A methionine on one of the target's helices lay in the middle of the site, with an arginine one turn further along. The target was a TerB family tellurite resistance protein from Cytophagales, possibly just one domain of it, and the binder was a nanobody. Nothing here was made or tested in a laboratory, so the structures and binding effects are all predictions.

The target sequence: MKFENRDIFEQIGTLFYAIAAEQHVKPLEVAELKMLISRDWLPRNLDQTKSFVSDETHFILTTLDTLQAAETPARAAFNQFVGFYKLHPEVFTSDLTQRILDTARDITRIFRADNPLDNANLVALKALFSPENVNS

The starting nanobody: QVQLVETGGGLVQAGGSLRLSCAASGNIFDFDIDGWFRQAPGKQRELVAAITRDGNTIYADSVKGRFTISRDNTKGSVYLQMNSLKPEDTAVYYCAASNLRRRRGSGLYWGRGTQVTVSS

Structure prediction before any mutation:
Amino acid sequence: MKFENRDIFEQIGTLFYAIAAEQHVKPLEVAELKMLISRDWLPRNLDQTKSFVSDETHFILTTLDTLQAAETPARAAFNQFVGFYKLHPEVFTSDLTQRILDTARDITRIFRADNPLDNANLVALKALFSPENVNS
Amino acid sequence: QVQLVETGGGLVQAGGSLRLSCAASGNIFDFDIDGWFRQAPGKQRELVAAITRDGNTIYADSVKGRFTISRDNTKGSVYLQMNSLKPEDTAVYYCAASNLRRRRGSGLYWGRGTQVTVSS
Repeated sequence: MKFENRDIFEQIGTLFYAIAAEQHVKPLEVAELKMLISRDWLPRNLDQTKSFVSDETHFILTTLDTLQAAETPARAAFNQFVGFYKLHPEVFTSDLTQRILDTARDITRIFRADNPLDNANLVALKALFSPENVNS
Repeated sequence: QVQLVETGGGLVQAGGSLRLSCAASGNIFDFDIDGWFRQAPGKQRELVAAITRDGNTIYADSVKGRFTISRDNTKGSVYLQMNSLKPEDTAVYYCAASNLRRRRGSGLYWGRGTQVTVSS
């Protein structure tokens, strides 16, 4: 399992792009998404060793720009993340998947008028990350 | 109801400096995150820098080492120190702020923008 942090966090960015892009009636504007991701993914403690975490956030943010410029379809981006996760679930700790879910909920909340608890992508992600799917 | 007001824009020669300021009109809000964005004519708005309540920052690659975002916790004001300015930095600069836990809808408050023009 010798994936670089860049690879993992680009896939996370691909997922966040997909969720945000699917919520819009018109072309996605990533500026607001970047602000939300910066809030959720920058370090929150006083540990002075967090420079590498800032790099991880940068990988997410630059991926958004790339996907927006390419006008990548939201479904394609979502399926790319799901495919990566299914091939390499071991690189996603439970803390990481919970963080992804929390941000995905925030994206859905920001880009819709109300809190749509039954968003199809959120349901799919919860199922994907569920330990019960692994145990069955 | 919350309005953000930018000040400090203007015309400056390349290599020069400007300091932008942003404050909430009539109130001091304790936002979770503050940011500076810019938009050049014909281009999409881009994130320049952001700072969290805890003081953590992120910068666009094009401004790293030249721009510094900071926050005055007592005033609730946010600043962007822009050094070594280049003509490519010419844009309307907007401040933005969010408190996602208190907000429904878009989740961001935006300022009206201030013009920064860097002459060669």

Numbering runs sequentially along each chain, without an antibody scheme. Each round altered the running best, initially the starting nanobody. Changed residues were always the binder's, and the residues they touched were the target's.

We began with threonine in place of Ile58, tyrosine in place of Arg101 and tyrosine in place of Ser106. Ile58, in CDR2, rested against the target's Leu42, Thr57, His58 and Leu61. In CDR3, Arg101 sat near the like-charged Arg39, and Ser106 had no steady partner. The variant ranked far lower and could not be placed reliably on the target. Shrinking the well-nested isoleucine may have contributed.

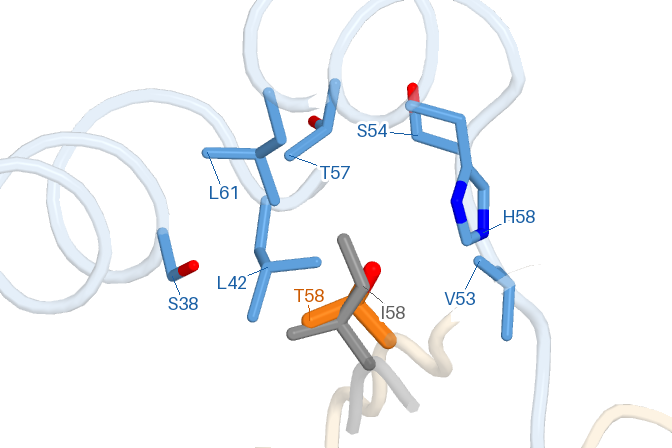
Threonine in place of Ile58 near Leu42, Thr57, His58 and Leu61, with the old side chain gray, the new one orange and the target's residues blue. Only one of the repeated predictions is pictured each time, with dashes for its possible hydrogen bonds; the text follows the consensus of the predictions, so the two can differ.

The second round put lysine in place of Ile58, tyrosine in place of Leu100 and serine in place of Arg101. Leu100 had lain against the target's Leu36, Arg39 and Ile110. Predicted affinity decreased sharply, again without a trustworthy pose. Both aliphatic side chains had faced partly hydrophobic surfaces, which perhaps suited their more polar replacements poorly.

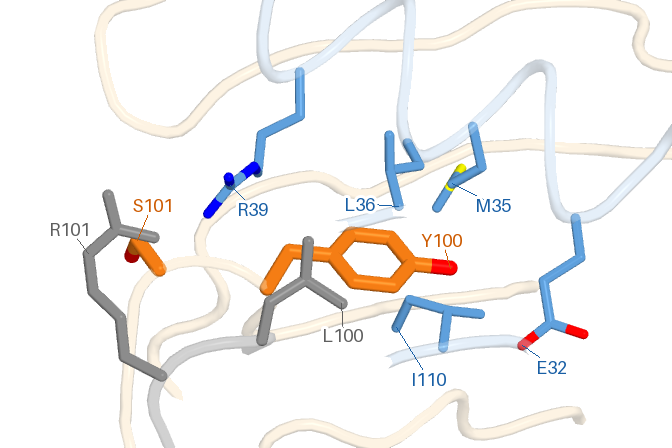
Tyrosine in place of Leu100 and serine in place of Arg101, overlaid on the earlier pose near Leu36, Arg39 and Ile110.

Next came tyrosine in place of Thr57, a CDR2 residue that grazed the target's Leu42 and Ser54. The ranking was about level, and the running best stayed. The ring reached the target's Ser51 while the binder's Asn56 lost its packing against Pro43, possibly an even trade.

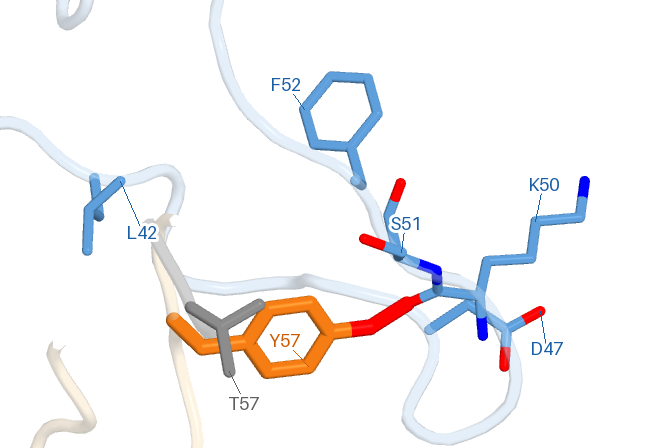
Tyrosine in place of Thr57, near Leu42, Ser51 and Phe52.

Round four combined leucine in place of Gly35, glutamine in place of Asp54 and alanine in place of Arg104. Asp54 had leaned on the target's Arg44, while Gly35 brushed Met35 and Arg104 brushed Asp114. This design ranked far lower, with no dependable pose. Leucine may have crowded the methionine, though the changes could not be separated.

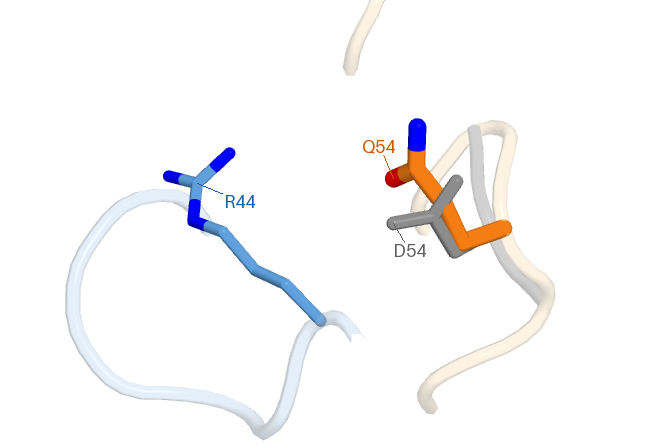
Glutamine in place of Asp54, overlaid on the earlier pose beside Arg44.

Then came serine in place of Ala50, asparagine in place of Thr57 and leucine in place of Gly107. The originals lightly touched the target's Ser38, Leu42 and Ser54, and Ile110, respectively. Predicted affinity decreased steeply, and the binder's placement became uncertain. Such faint contacts did not explain the loss.

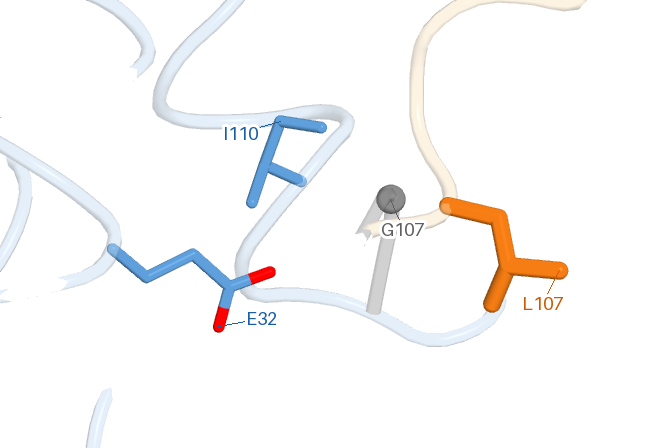
Leucine in place of Gly107, overlaid on the earlier pose near Glu32 and Ile110.

Round six tried phenylalanine in place of Leu108, which lay in CDR3 against the target's Glu32 and Met35. The design ranked far higher and became the running best. The ring kept both partners, the binder's Trp110 gained packing and a hydrogen bond with Glu32, and the backbone of Leu100 bonded to the target's Arg109. Aromatic rings pair well with methionine, and this one probably helped seat its neighbors too.

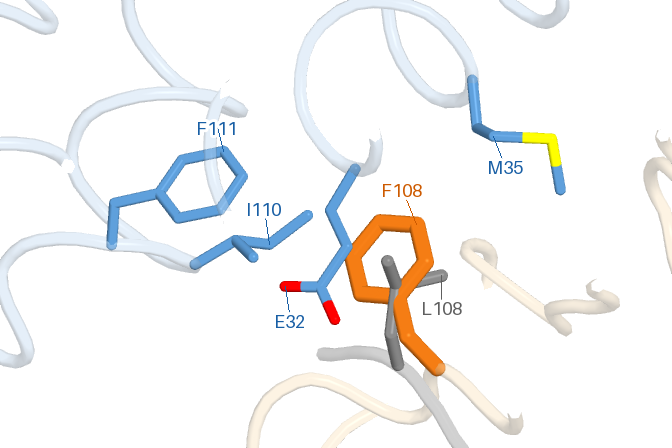
Phenylalanine in place of Leu108, among Glu32, Met35, Ile110 and Phe111.

We then had glutamine in place of Arg103, aspartate in place of Ser106 and tyrosine in place of the new Phe108. The first two had only skimmed the target's Arg109 and Ile110, respectively. Predicted affinity decreased greatly, and no convincing pose emerged. A hydroxyl and a charge may have been unwelcome near hydrophobic surface.

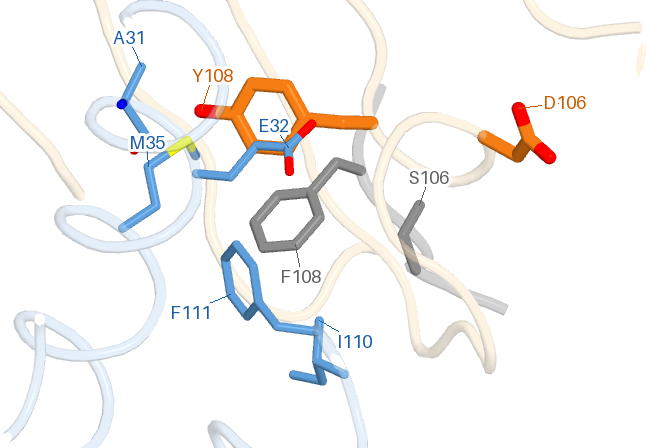
Tyrosine in place of Phe108 and aspartate in place of Ser106, near Glu32, Met35 and Ile110.

Round eight used isoleucine in place of Ala97, at the base of CDR3 and just within reach of the target's Met35. It ranked lower. Isoleucine found no steady partner, and the binder's Arg101 moved away from Arg39, so the contacts left the decline unexplained.

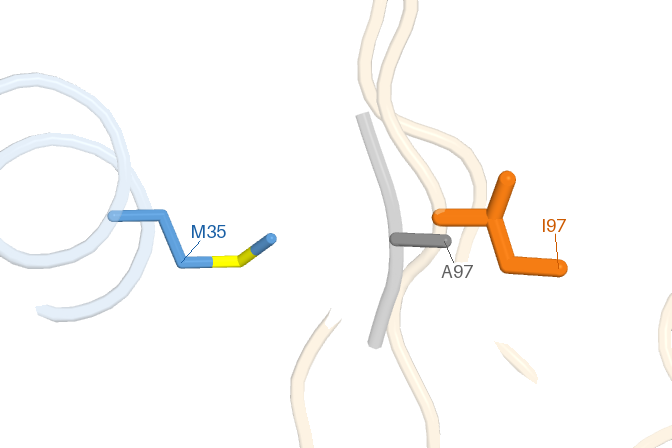
Isoleucine in place of Ala97, beside Met35.

In CDR1, Asp32 lay against the target's Arg39 and formed a salt bridge with it. With tyrosine in place of Asp32, the design ranked far lower and had no reliable pose. This change stood alone, which suggested that the charge pair helped anchor the binder.

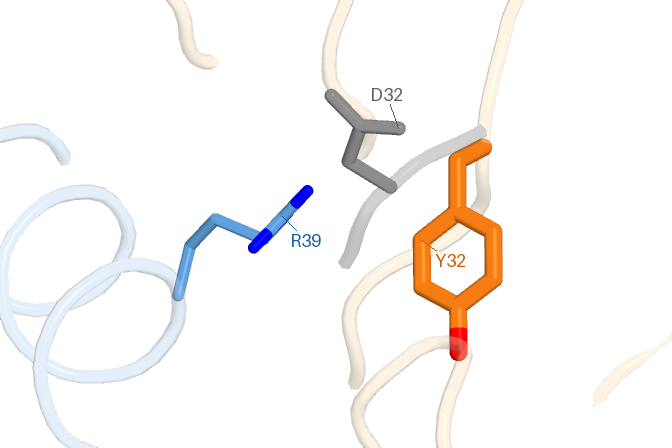
Tyrosine in place of Asp32, overlaid on the earlier pose beside Arg39.

Round ten reworked CDR2, with asparagine in place of Ala50, glutamate in place of Asp54 and glycine in place of Asn56. Ala50 now had no steady contact, Asp54 grazed the target's Arg44, and Asn56 lay against Pro43, hydrogen-bonding to its backbone. Predicted affinity increased, giving a new running best. Asn50 met the target's Met35 and hydrogen-bonded to Ser38 and the Lys34 backbone. Glu54 still only grazed Arg44, and Gly56 gave up Pro43. The new bonds plausibly outweighed that loss, though no change was tested alone.

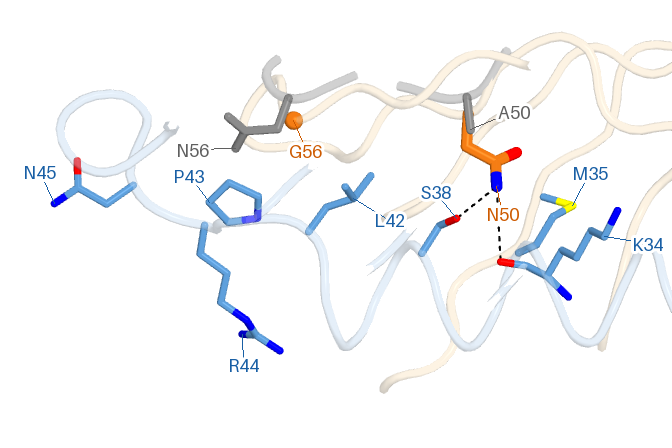
Glycine in place of Asn56 and asparagine in place of Ala50, near Lys34, Ser38 and Pro43.

Next were serine in place of Ile33, leucine in place of Gly55 and valine in place of Gly56. Ile33, in CDR1, covered the target's Met35, Ser38 and Arg39, while the glycines hovered near Leu46, and Gly56 also near Leu42. The variant ranked far lower. Val56 settled against Leu42 and Pro43, and Leu55 brushed Ser51, but Ser33 hardly reached Met35 or Arg39. Lost hydrophobic cover, or strain from replacing flexible glycines, could have been responsible.

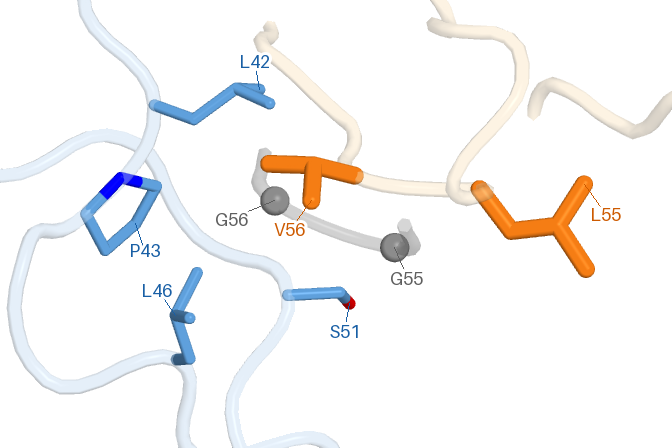
Valine in place of Gly56 and leucine in place of Gly55, near Leu42, Pro43 and Ser51.

Round twelve brought valine in place of Ile33, glutamate in place of Arg53 and phenylalanine in place of Ser98. Arg53 had no steady partner, and Ser98, in CDR3, just touched the target's Met35. This design ranked higher and was carried forward. Val33 retained Met35 and Arg39, Glu53 stayed clear of the target, and Phe98 spread across Met35, Leu36 and Arg39. The binder's Leu100 traded Leu36 for Asp106 and Ile110, and Glu54 gained a backbone hydrogen bond with Asn45. The ring probably filled underused space, although the credit belonged to the set.

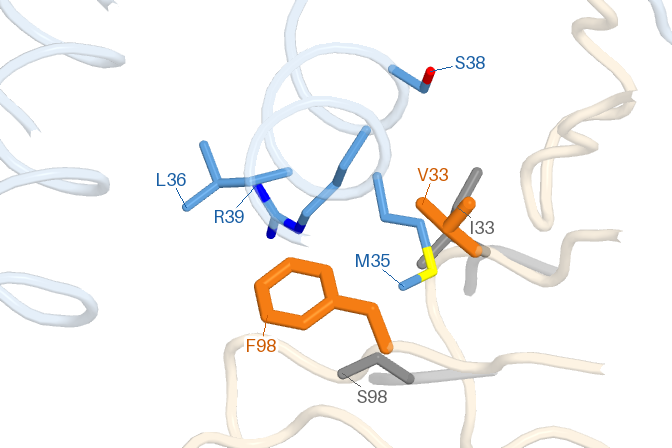
Valine in place of Ile33 and phenylalanine in place of Ser98, against Met35, Leu36 and Arg39.

The following round put isoleucine in place of Val33, tryptophan in place of Ile58 and tyrosine in place of Arg103. Val33 and Ile58 had held the contacts already described, and Arg103 had no steady one. There was a large decrease in predicted affinity. Ile33 regained the target's Ser38, Tyr103 reached Ile110, and Trp58 hydrogen-bonded to His58 but lost Thr57. Meanwhile the binder's Phe98 left Met35, so the added bulk may have unseated the center.

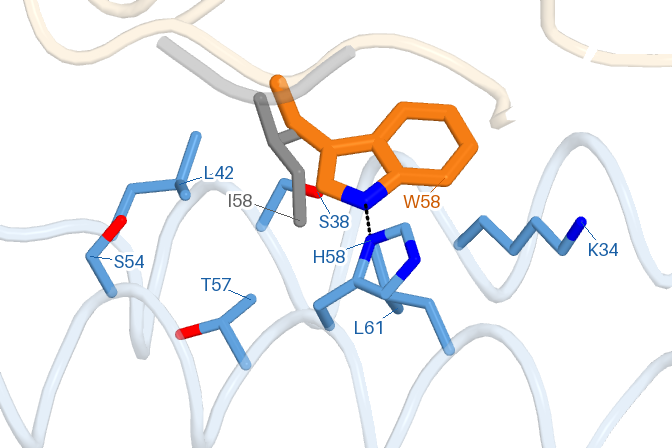
Tryptophan in place of Ile58, near Leu42, His58 and Leu61.

With alanine in place of Ser106, which skimmed the target's Ile110, predicted affinity was essentially unchanged, and the serine stayed. Alanine made the same light contact, suggesting that the hydroxyl mattered little.

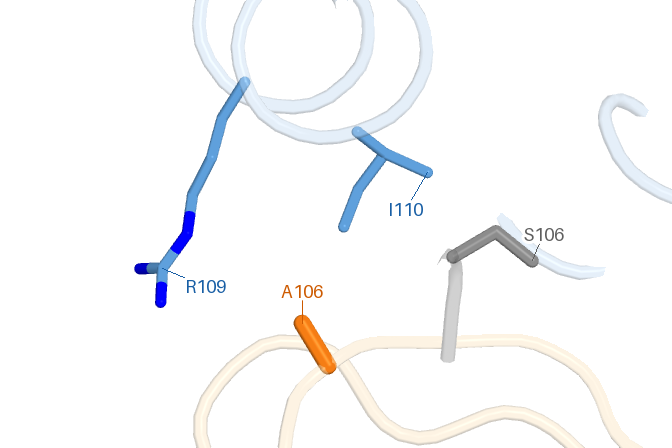
Alanine in place of Ser106 near Arg109 and Ile110, with the old binder overlaid on the new pose.

Round fifteen tried alanine in place of Glu54, leucine in place of Ile58 and tyrosine in place of Phe108. By now Glu54 formed a salt bridge with the target's Arg44, Ile58 kept its usual partners, and Phe108 touched Glu32, Met35, Ile110 and Phe111. The result ranked far lower. Ala54 lost the bridge, Leu58 kept only Leu61, and Tyr108 bonded to the Glu32 backbone but lost Phe111. Any of these losses might have mattered.

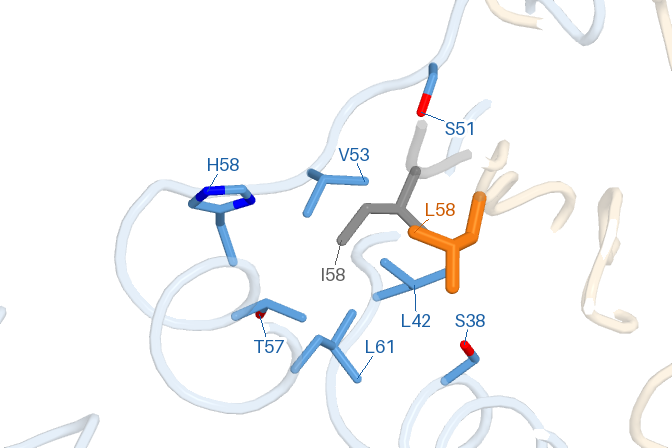
Leucine in place of Ile58, near Leu42, Thr57, His58 and Leu61.

Then came proline in place of Gly55, serine in place of Thr57 and proline in place of Phe108. Gly55 had brushed the target's Asn45, Thr57 had brushed Leu42, Ser51 and Phe52, and Phe108 had lain against Met35 and its neighbors. Predicted affinity decreased heavily, leaving no credible pose. The ring was gone, and the prolines may also have distorted their loops.

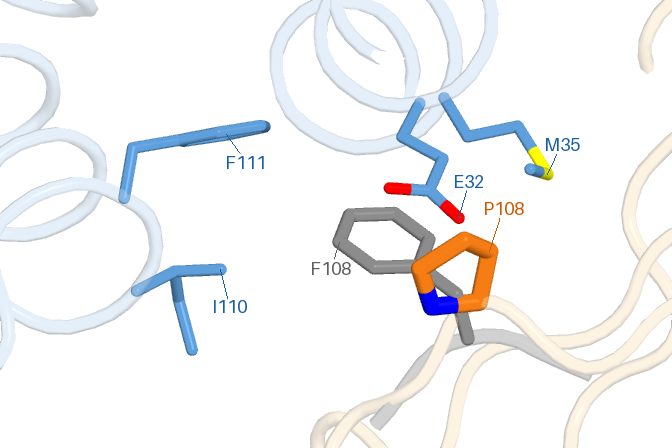
Proline in place of Phe108, overlaid on the earlier pose near Met35, Ile110 and Phe111.

Round seventeen combined tyrosine in place of Glu54, serine in place of Tyr59 and tryptophan in place of Phe108. Glu54 and Phe108 had the same partners as before, and Tyr59 had no steady one. It ranked far lower. Ser59 grazed the target's His58, Tyr54 stayed against Arg44 without a salt bridge, and Trp108 lost Ile110 and Phe111. The larger ring perhaps fitted less well, though the lost charge could also have counted.

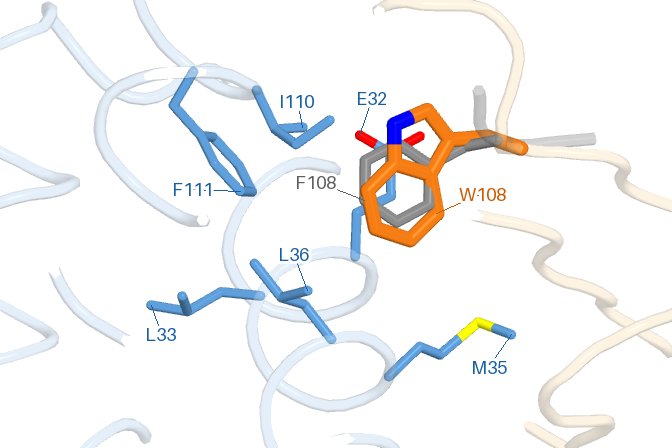
Tryptophan in place of Phe108, among Glu32, Met35, Ile110 and Phe111.

Round eighteen put tryptophan in place of Asn50, which touched and hydrogen-bonded to the target's Ser38. Predicted affinity decreased sharply. Tryptophan pressed against Met35 and Ser38 without that bond, while the binder's Val33, Gln44 and Leu47 lost Met35, Pro27 and Lys34, respectively. The space was probably too tight for it.

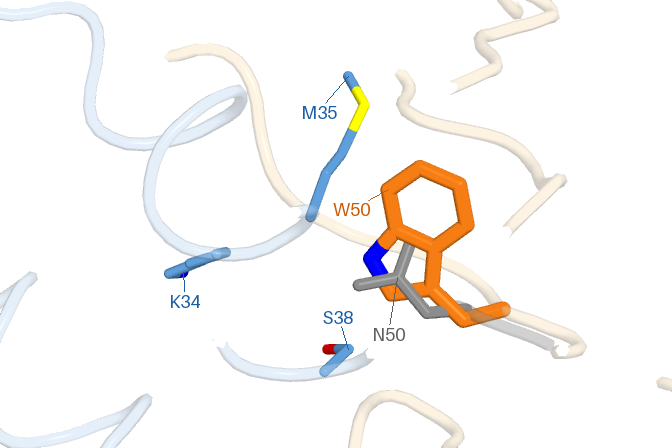
Tryptophan in place of Asn50, near Lys34, Met35 and Ser38.

The overall best was therefore the design from round twelve. It ranked far higher than the start, had a confidently predicted interface, and carried the new Val33, Asn50, Glu53, Glu54, Gly56, Phe98 and Phe108.

Its sequence: QVQLVETGGGLVQAGGSLRLSCAASGNIFDFDVDGWFRQAPGKQRELVANITEEGGTIYADSVKGRFTISRDNTKGSVYLQMNSLKPEDTAVYYCAAFNLRRRRGSGFYWGRGTQVTVSS

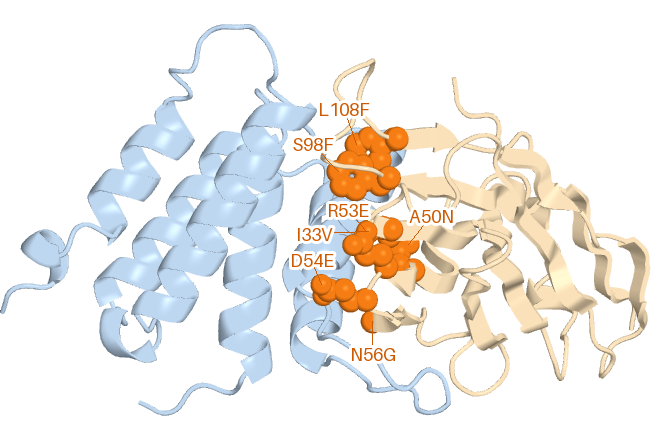
The final complex, with the target pale blue, the binder pale orange and the side chains that differ from the start as orange spheres.

So what did this target want? The predictions favored hydrophobic cover around its Met35, supplied by the binder's Val33, Phe37, Phe98, Phe108 and Trp110, with phenylalanine at 108 the clearest single gain. Beside that core, they favored isoleucine at binder position 58, against the target's Leu42 and Leu61, and kept leucine at 100, against Ile110. For polar contacts, they favored aspartate at 32 facing the target's Arg39 and, on evidence from combined changes, glutamate at 54 facing Arg44 and asparagine at 50 facing Ser38.

The clearest things to avoid were tyrosine at 32, tryptophan at 50 and isoleucine at 97. Every replacement of Ile58 or Phe108 also ranked far lower, though always alongside other changes. Even near relatives of those side chains lost contacts, suggesting that shape mattered here as well as hydrophobicity.